Mutating a minibinder against a DUF86 protein

An arginine stands among alanines, leucines and a valine on a helix of the target, a DUF86 domain-containing protein from Acidimicrobiia. It offers a binder both a charged tip to pair with and a hydrocarbon stem to lean on.

Target sequence: MTPAGPDREVVGRRLRALDDALADLEILRDVSVDRLRAEPLTRAAAERLLQVVVDLAIDVNAHLVVTALGRAPATGRESFTLLVDVGAIDQELADRLAPSAGLRNVLVHRYTDIRVELVAAAIGPVLDDFAAYVRAVATHIA

Starting binder, 65 residues: MSIFRRIAIETLREEAAELRRLLAEHGDQASPEIYYLMLRLIAQFYKSIEDLERFDDEEDEEEAQ

Co-folded model of the target and the binder:
Amino acid sequence: MTPAGPDREVVGRRLRALDDALADLEILRDVSVDRLRAEPLTRAAAERLLQVVVDLAIDVNAHLVVTALGRAPATGRESFTLLVDVGAIDQELADRLAPSAGLRNVLVHRYTDIRVELVAAAIGPVLDDFAAYVRAVATHIA
Amino acid sequence: MSIFRRIAIETLREEAAELRRLLAEHGDQASPEIYYLMLRLIAQFYKSIEDLERFDDEEDEEEAQ
Repeated sequence: MTPAGPDREVVGRRLRALDDALADLEILRDVSVDRLRAEPLTRAAAERLLQVVVDLAIDVNAHLVVTALGRAPATGRESFTLLVDVGAIDQELADRLAPSAGLRNVLVHRYTDIRVELVAAAIGPVLDDFAAYVRAVATHIA
Repeated sequence: MSIFRRIAIETLREEAAELRRLLAEHGDQASPEIYYLMLRLIAQFYKSIEDLERFDDEEDEEEAQ
């Protein structure tokens, strides 16, 4: 079931915010591990943009899943896998996106030091996979 | 307000506060690109807080009636 009227506008606004977050994250695509170690502001931007991208997507997922399936996802990971049942994304994309819920959970635990190498390594895949996500969901609600 | 939404709001507030502290401490040494990226990011966190607060207010209003 595809959202209509006010629900499509809410999802559309979330997708624009996601696209804006991806544009900001793109600034950091090739950031070096050394730069992340040396520049606390740049590291914080990377970590928080990764979190923002995943959180916005999970929010959209929950809206689409509730609308189409009549129940809320139990976890962020499940929210991506249920989008296949919704028809918004294919299985291959869901498989690439679902692990990002784990990344997001690590990033929000600010007392847990995530290795800066993992932060740097996540940027490219997140940019690529969530760009595909935005395109697929935008097509689904059009 | 549900306990989970309250925790989420407080977490976002703590993260926004940390980003603001980092900006105050390091912002004059940052490239303009990183500086304005951080401002946009902070704005995004406050937007998320506003959305959660608006949803919670609507829920409380329904329960009161």

All structures and effects on binding here come from computer prediction, not laboratory measurement. The arginine, target Arg48, initially meets binder Glu15 and Leu19 from helix 1, and binder Leu41 and Phe45 from helix 2. Every mutation is in the binder, and each variant is built on and compared with the working design, the best so far.

Binder Glu33, in helix 2, rests against target Ile27. Is E33D predicted to be a favourable change?

Result: It is about neutral, and Glu33 stays. The shorter aspartate still reaches target Ile27, while binder Ser31 gains a hydrogen bond to target Arg35. Either acid seems to serve.

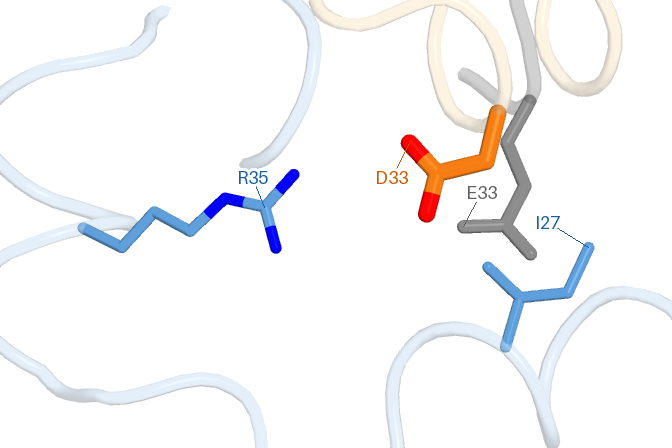
E33D beside target Ile27 and Arg35, with the old side chain gray, the new one orange and target residues blue. Here and below, any dashes link polar atoms that lie close in one sampled model; the text follows the consensus of the predictions, so the two can differ.

In helix 2, binder Leu37 touches target Asp24, Ile27, Ala45 and Leu49, and binder Arg40 forms a salt bridge with that aspartate. Is the variant with L37Y and R40N expected to bind more tightly?

Result: No, less tightly, and it cannot be placed reliably on the target. The bulkier ring, the lost positive charge or both could be responsible.

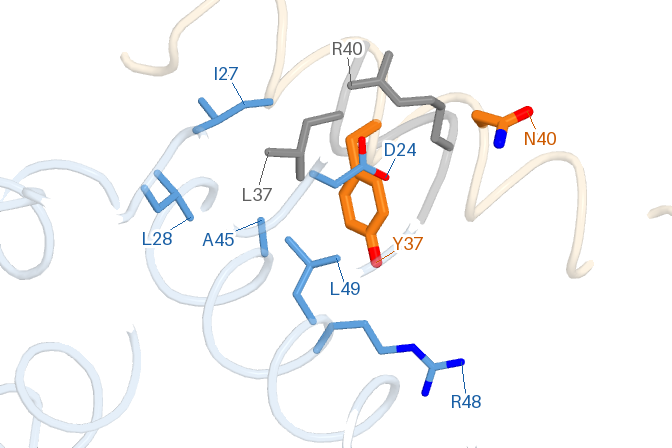
L37Y and R40N with target Asp24, Ile27, Leu28, Ala45, Arg48 and Leu49.

Binder Leu41, in helix 2, lies against target Ala45, Arg48 and Leu49. How does predicted binding shift, if at all, with L41A?

Result: It shifts sharply downward, and no dependable bound arrangement emerges. Alanine is probably too short to cover this largely nonpolar patch.

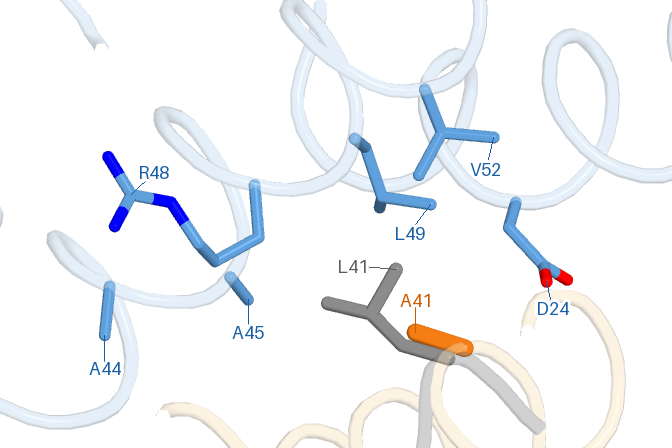
L41A with nearby target residues including Ala45, Arg48 and Leu49.

L37K replaces the binder leucine that meets target Asp24, Ile27, Ala45 and Leu49. Does modelled binding improve?

Result: No, it declines steeply, leaving the binder's placement uncertain. Although an aspartate is near, burying a charge among nonpolar residues is likely costly. Both variants at this position are consistent with a preference for a medium-sized hydrophobic side chain.

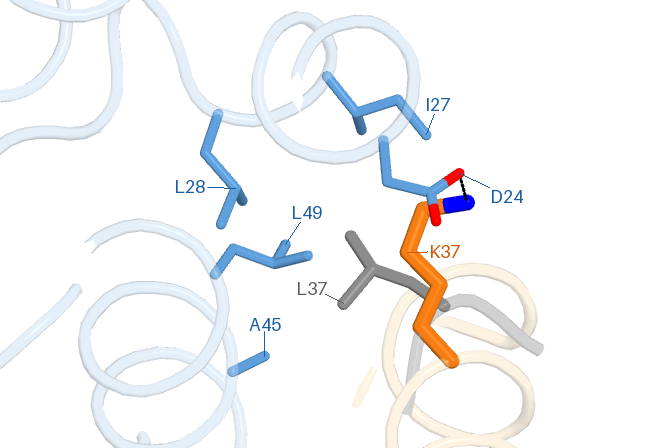
L37K with target Asp24, Ile27, Leu28, Ala45 and Leu49.

Binder Leu19, in helix 1, leans on target Arg48. Is L19F favourable for predicted binding?

Result: Yes, favourable, and it enters the working design. Phe19 keeps the arginine contact and adds target Ala44. The broad ring plausibly covers both the arginine's stem and the surface left open by the small alanine.

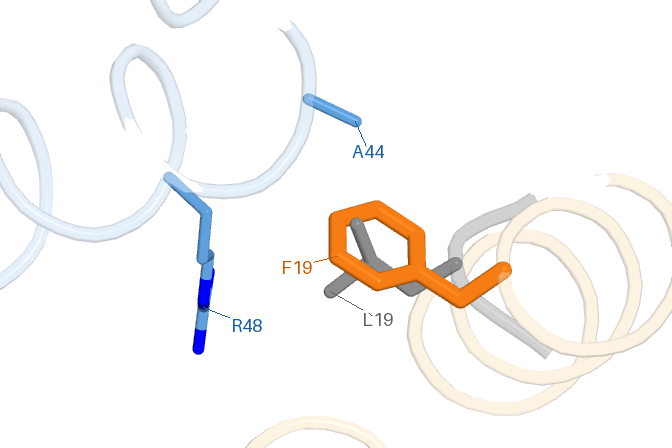
L19F with target Ala44 and Arg48.

Binder Leu22, in helix 1, only grazes target Pro40, Leu41 and Ala44. Is the L22I variant predicted to bind more tightly than the working design?

Result: No, less tightly. Isoleucine makes fuller contact with target Pro40 and Leu41, so the contacts do not explain the decline.

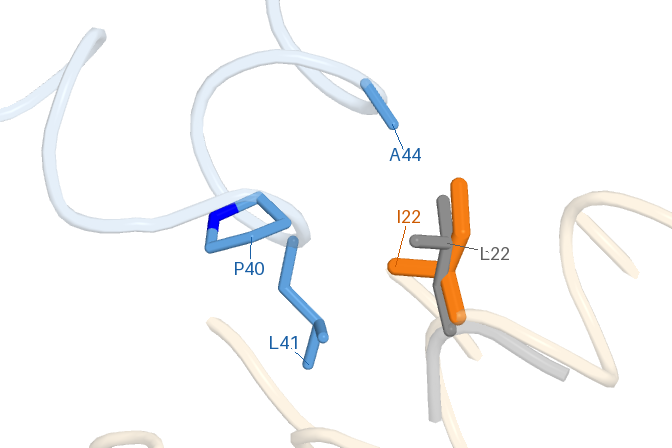
L22I with target Pro40, Leu41 and Ala44.

Binder Phe19 covers target Ala44 and Arg48. Which way, if either, does F19V move computed binding?

Result: It moves far downward. Valine scarcely reaches target Arg48, and binder Leu41 loses target Ala45, although helix 2 gains other contacts. With phenylalanine ahead of both leucine and valine, reach appears to matter at position 19.

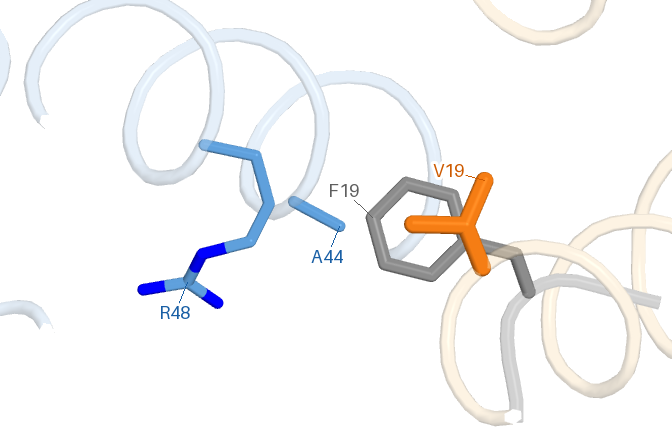
F19V with target Ala44 and Arg48.

Binder Glu15, in helix 1, pairs with target Arg48 at the start but with target Arg110 in the working design. Does E15T improve predicted binding?

Result: Yes, it improves, and the mutation is carried forward. Thr15 sits against target Arg48 and the binder repositions, bringing its Phe4 onto target Ile58, Ala62 and Pro73. Binder Leu37 leaves target Ala45 and Leu49, and binder Leu41 also leaves that alanine. Giving up the salt bridge for a shorter side chain may let the start of helix 1 settle onto the target.

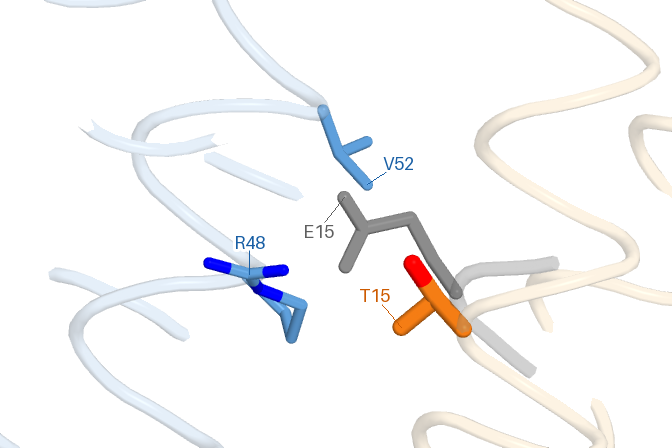
E15T with target Arg48 and Val52, the old binder laid onto the new pose.

Binder Phe4 now nestles against target Ile58, Ala62, Pro73 and Thr75. Is F4A expected to favour binding?

Result: No, it is unfavourable. Alanine finds no lasting contact, and the binder shifts. Its Arg5 loses packing and a backbone hydrogen bond with target Asp59, while its Leu37 and Leu41 regain the contacts given up with E15T. The ring seems to anchor this end of helix 1.

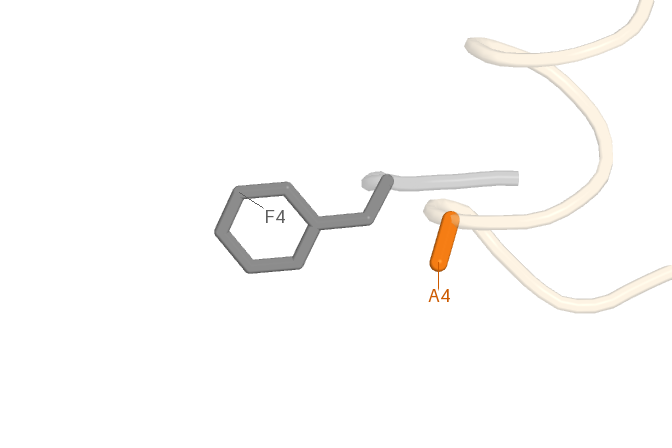
F4A, the old binder laid onto the new pose, with no target residue near enough to draw.

Binder Leu12, in helix 1, touches target Val52. Does the L12F variant bind more tightly in the prediction?

Result: No, far less tightly, and no trustworthy placement is found. There is probably too little room here for a rigid ring.

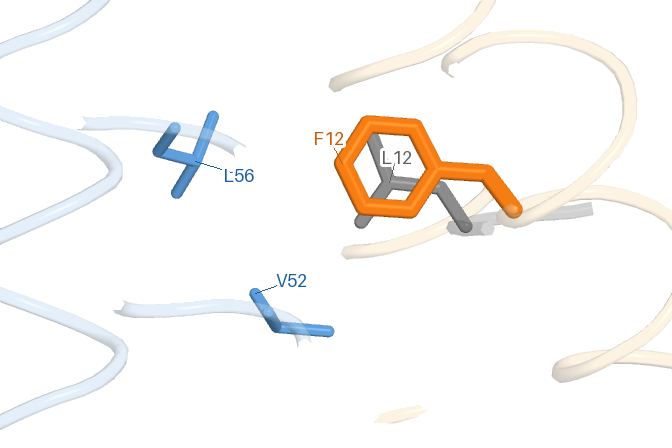
L12F with target Val52 and Leu56.

Binder Glu10 and Ala16, both in helix 1, have no consistent contact with the target. How does modelled binding shift, if at all, with E10Q and A16I together?

Result: It shifts upward, and both join the working design. Neither new residue touches the target steadily, so contacts offer no explanation. Altered charge or packing within the binder might contribute, but neither mutation can be credited alone.

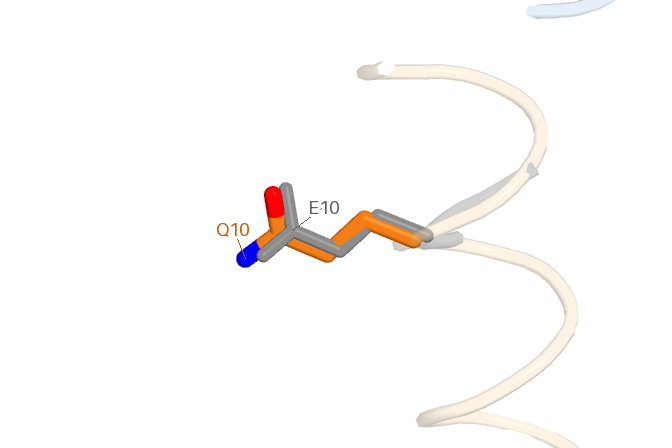
E10Q, with no target residue near enough to draw.

Binder Ala30, in the loop between the helices, brushes target Leu41. Does A30V improve computed binding?

Result: No, it declines greatly. Valine meets that leucine more fully, but binder Thr11 loses its hydrogen bond to target Gln51, and binder His26 comes off target Pro40. Extra bulk in the loop may disturb how helix 1 sits.

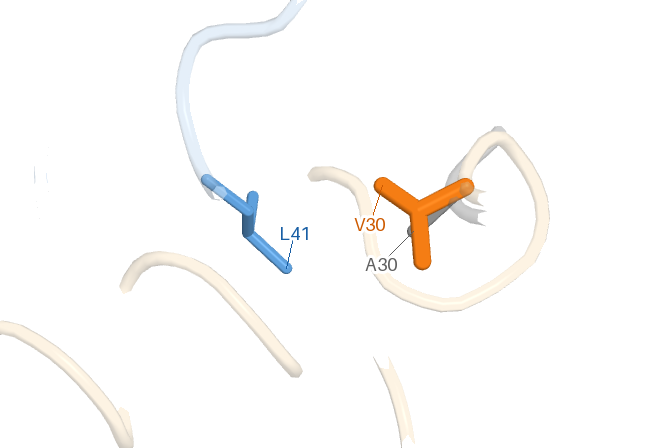
A30V with target Leu41.

Binder Glu14, in helix 1, has no regular partner on the target. Is E14D predicted to be favourable?

Result: It is neither favourable nor harmful to any clear degree, and Glu14 stays. Aspartate keeps the charge and also lacks a partner, which probably explains the similarity.

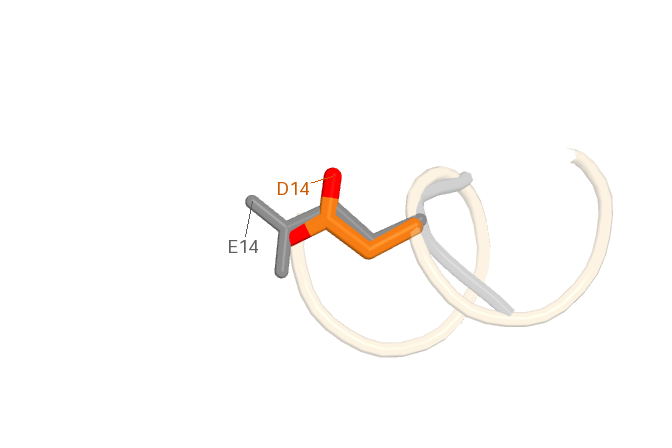
E14D, with no target residue close enough to show.

Binder Phe45, in helix 2, rests on target Val52. Is the F45M variant expected to bind more tightly?

Result: No, much less tightly. Methionine lies against target Arg48 instead, and the binder moves. Its Leu23 and Leu37 gain contacts, but its Phe4 leaves target Ile58, Ala62 and Pro73. The ring at position 45 may support the orientation that lets binder Phe4 engage.

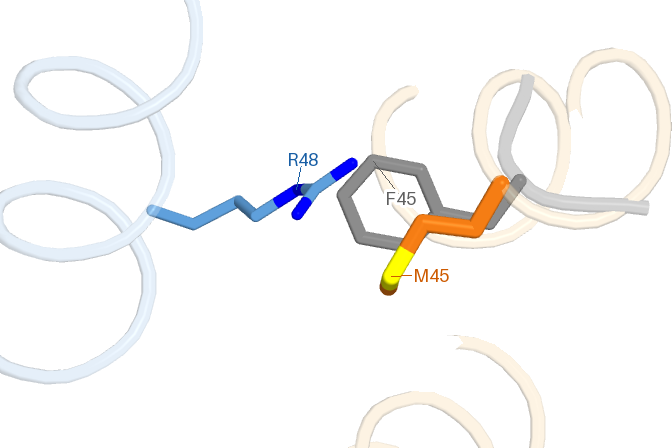
F45M with target Arg48, the old binder laid onto the new pose.

Binder Leu23, in helix 1, makes glancing contact with target Leu41. How does predicted binding respond to L23R?

Result: It does not shift appreciably, and Leu23 stays. Arginine skims the same target residue, and its charge can presumably remain in water.

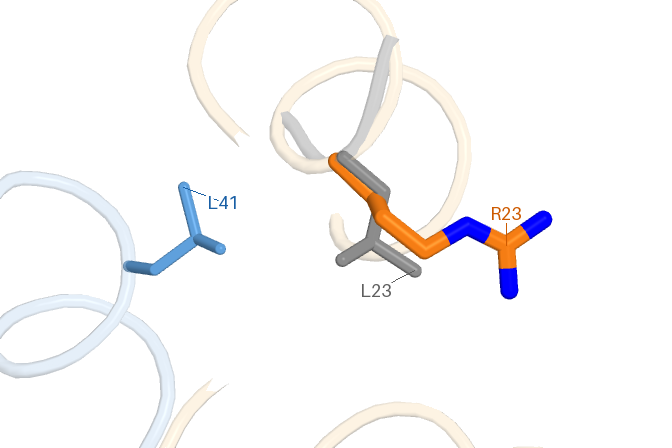
L23R with target Leu41.

Binder Ile7, in helix 1, lightly touches target Asp55 and Arg104. Does I7E improve modelled binding over the working design?

Result: No, it declines. Glutamate touches both just as lightly and forms no salt bridge. Repulsion from the aspartate may outweigh any attraction to the arginine.

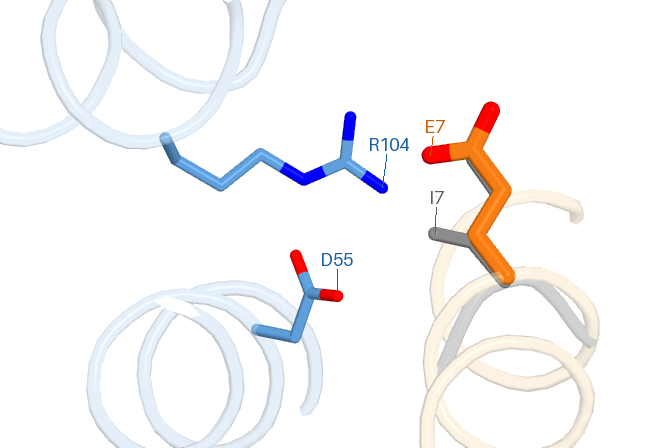
I7E with target Asp55 and Arg104.

The best design overall carries E10Q, E15T, A16I and L19F. It is predicted to bind far better than the starting binder, with a confidently modelled interface.

Final sequence: MSIFRRIAIQTLRETIAEFRRLLAEHGDQASPEIYYLMLRLIAQFYKSIEDLERFDDEEDEEEAQ

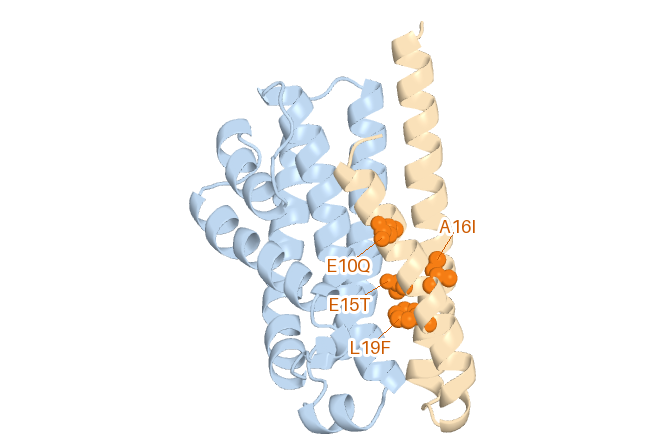
The final complex, with the target pale blue, the binder pale orange and side chains that differ from the start as orange spheres.

The predictions favour a binder that lays hydrophobic side chains from both helices along this target. Aromatic rings suit binder position 4 against target Ile58, Ala62 and Pro73, position 19 against target Ala44 and Arg48, and position 45 against target Val52. Leucine fares best among the residues tried at binder positions 12, 22, 37 and 41. Threonine is preferred to glutamate at 15, and binder Gln10 and Ile16 are favoured when introduced together.

Polar contacts border this packing in the final model, though their separate contributions are unknown. Binder Arg5, Glu18, Glu33, Arg40 and Asp51 form salt bridges with target Asp59, Arg48, Arg35, Asp24 and Arg14 respectively, and binder Thr11 hydrogen-bonds to target Gln51 and Asp55. Binder positions 14, 23 and 33 tolerate the mutations tried. The predictions argue against trimming the binder's side chains at 4, 19 or 41, trading the ring at 45 for a flexible chain, adding bulk at 12 or 30, and placing lysine at 37 or glutamate at 7.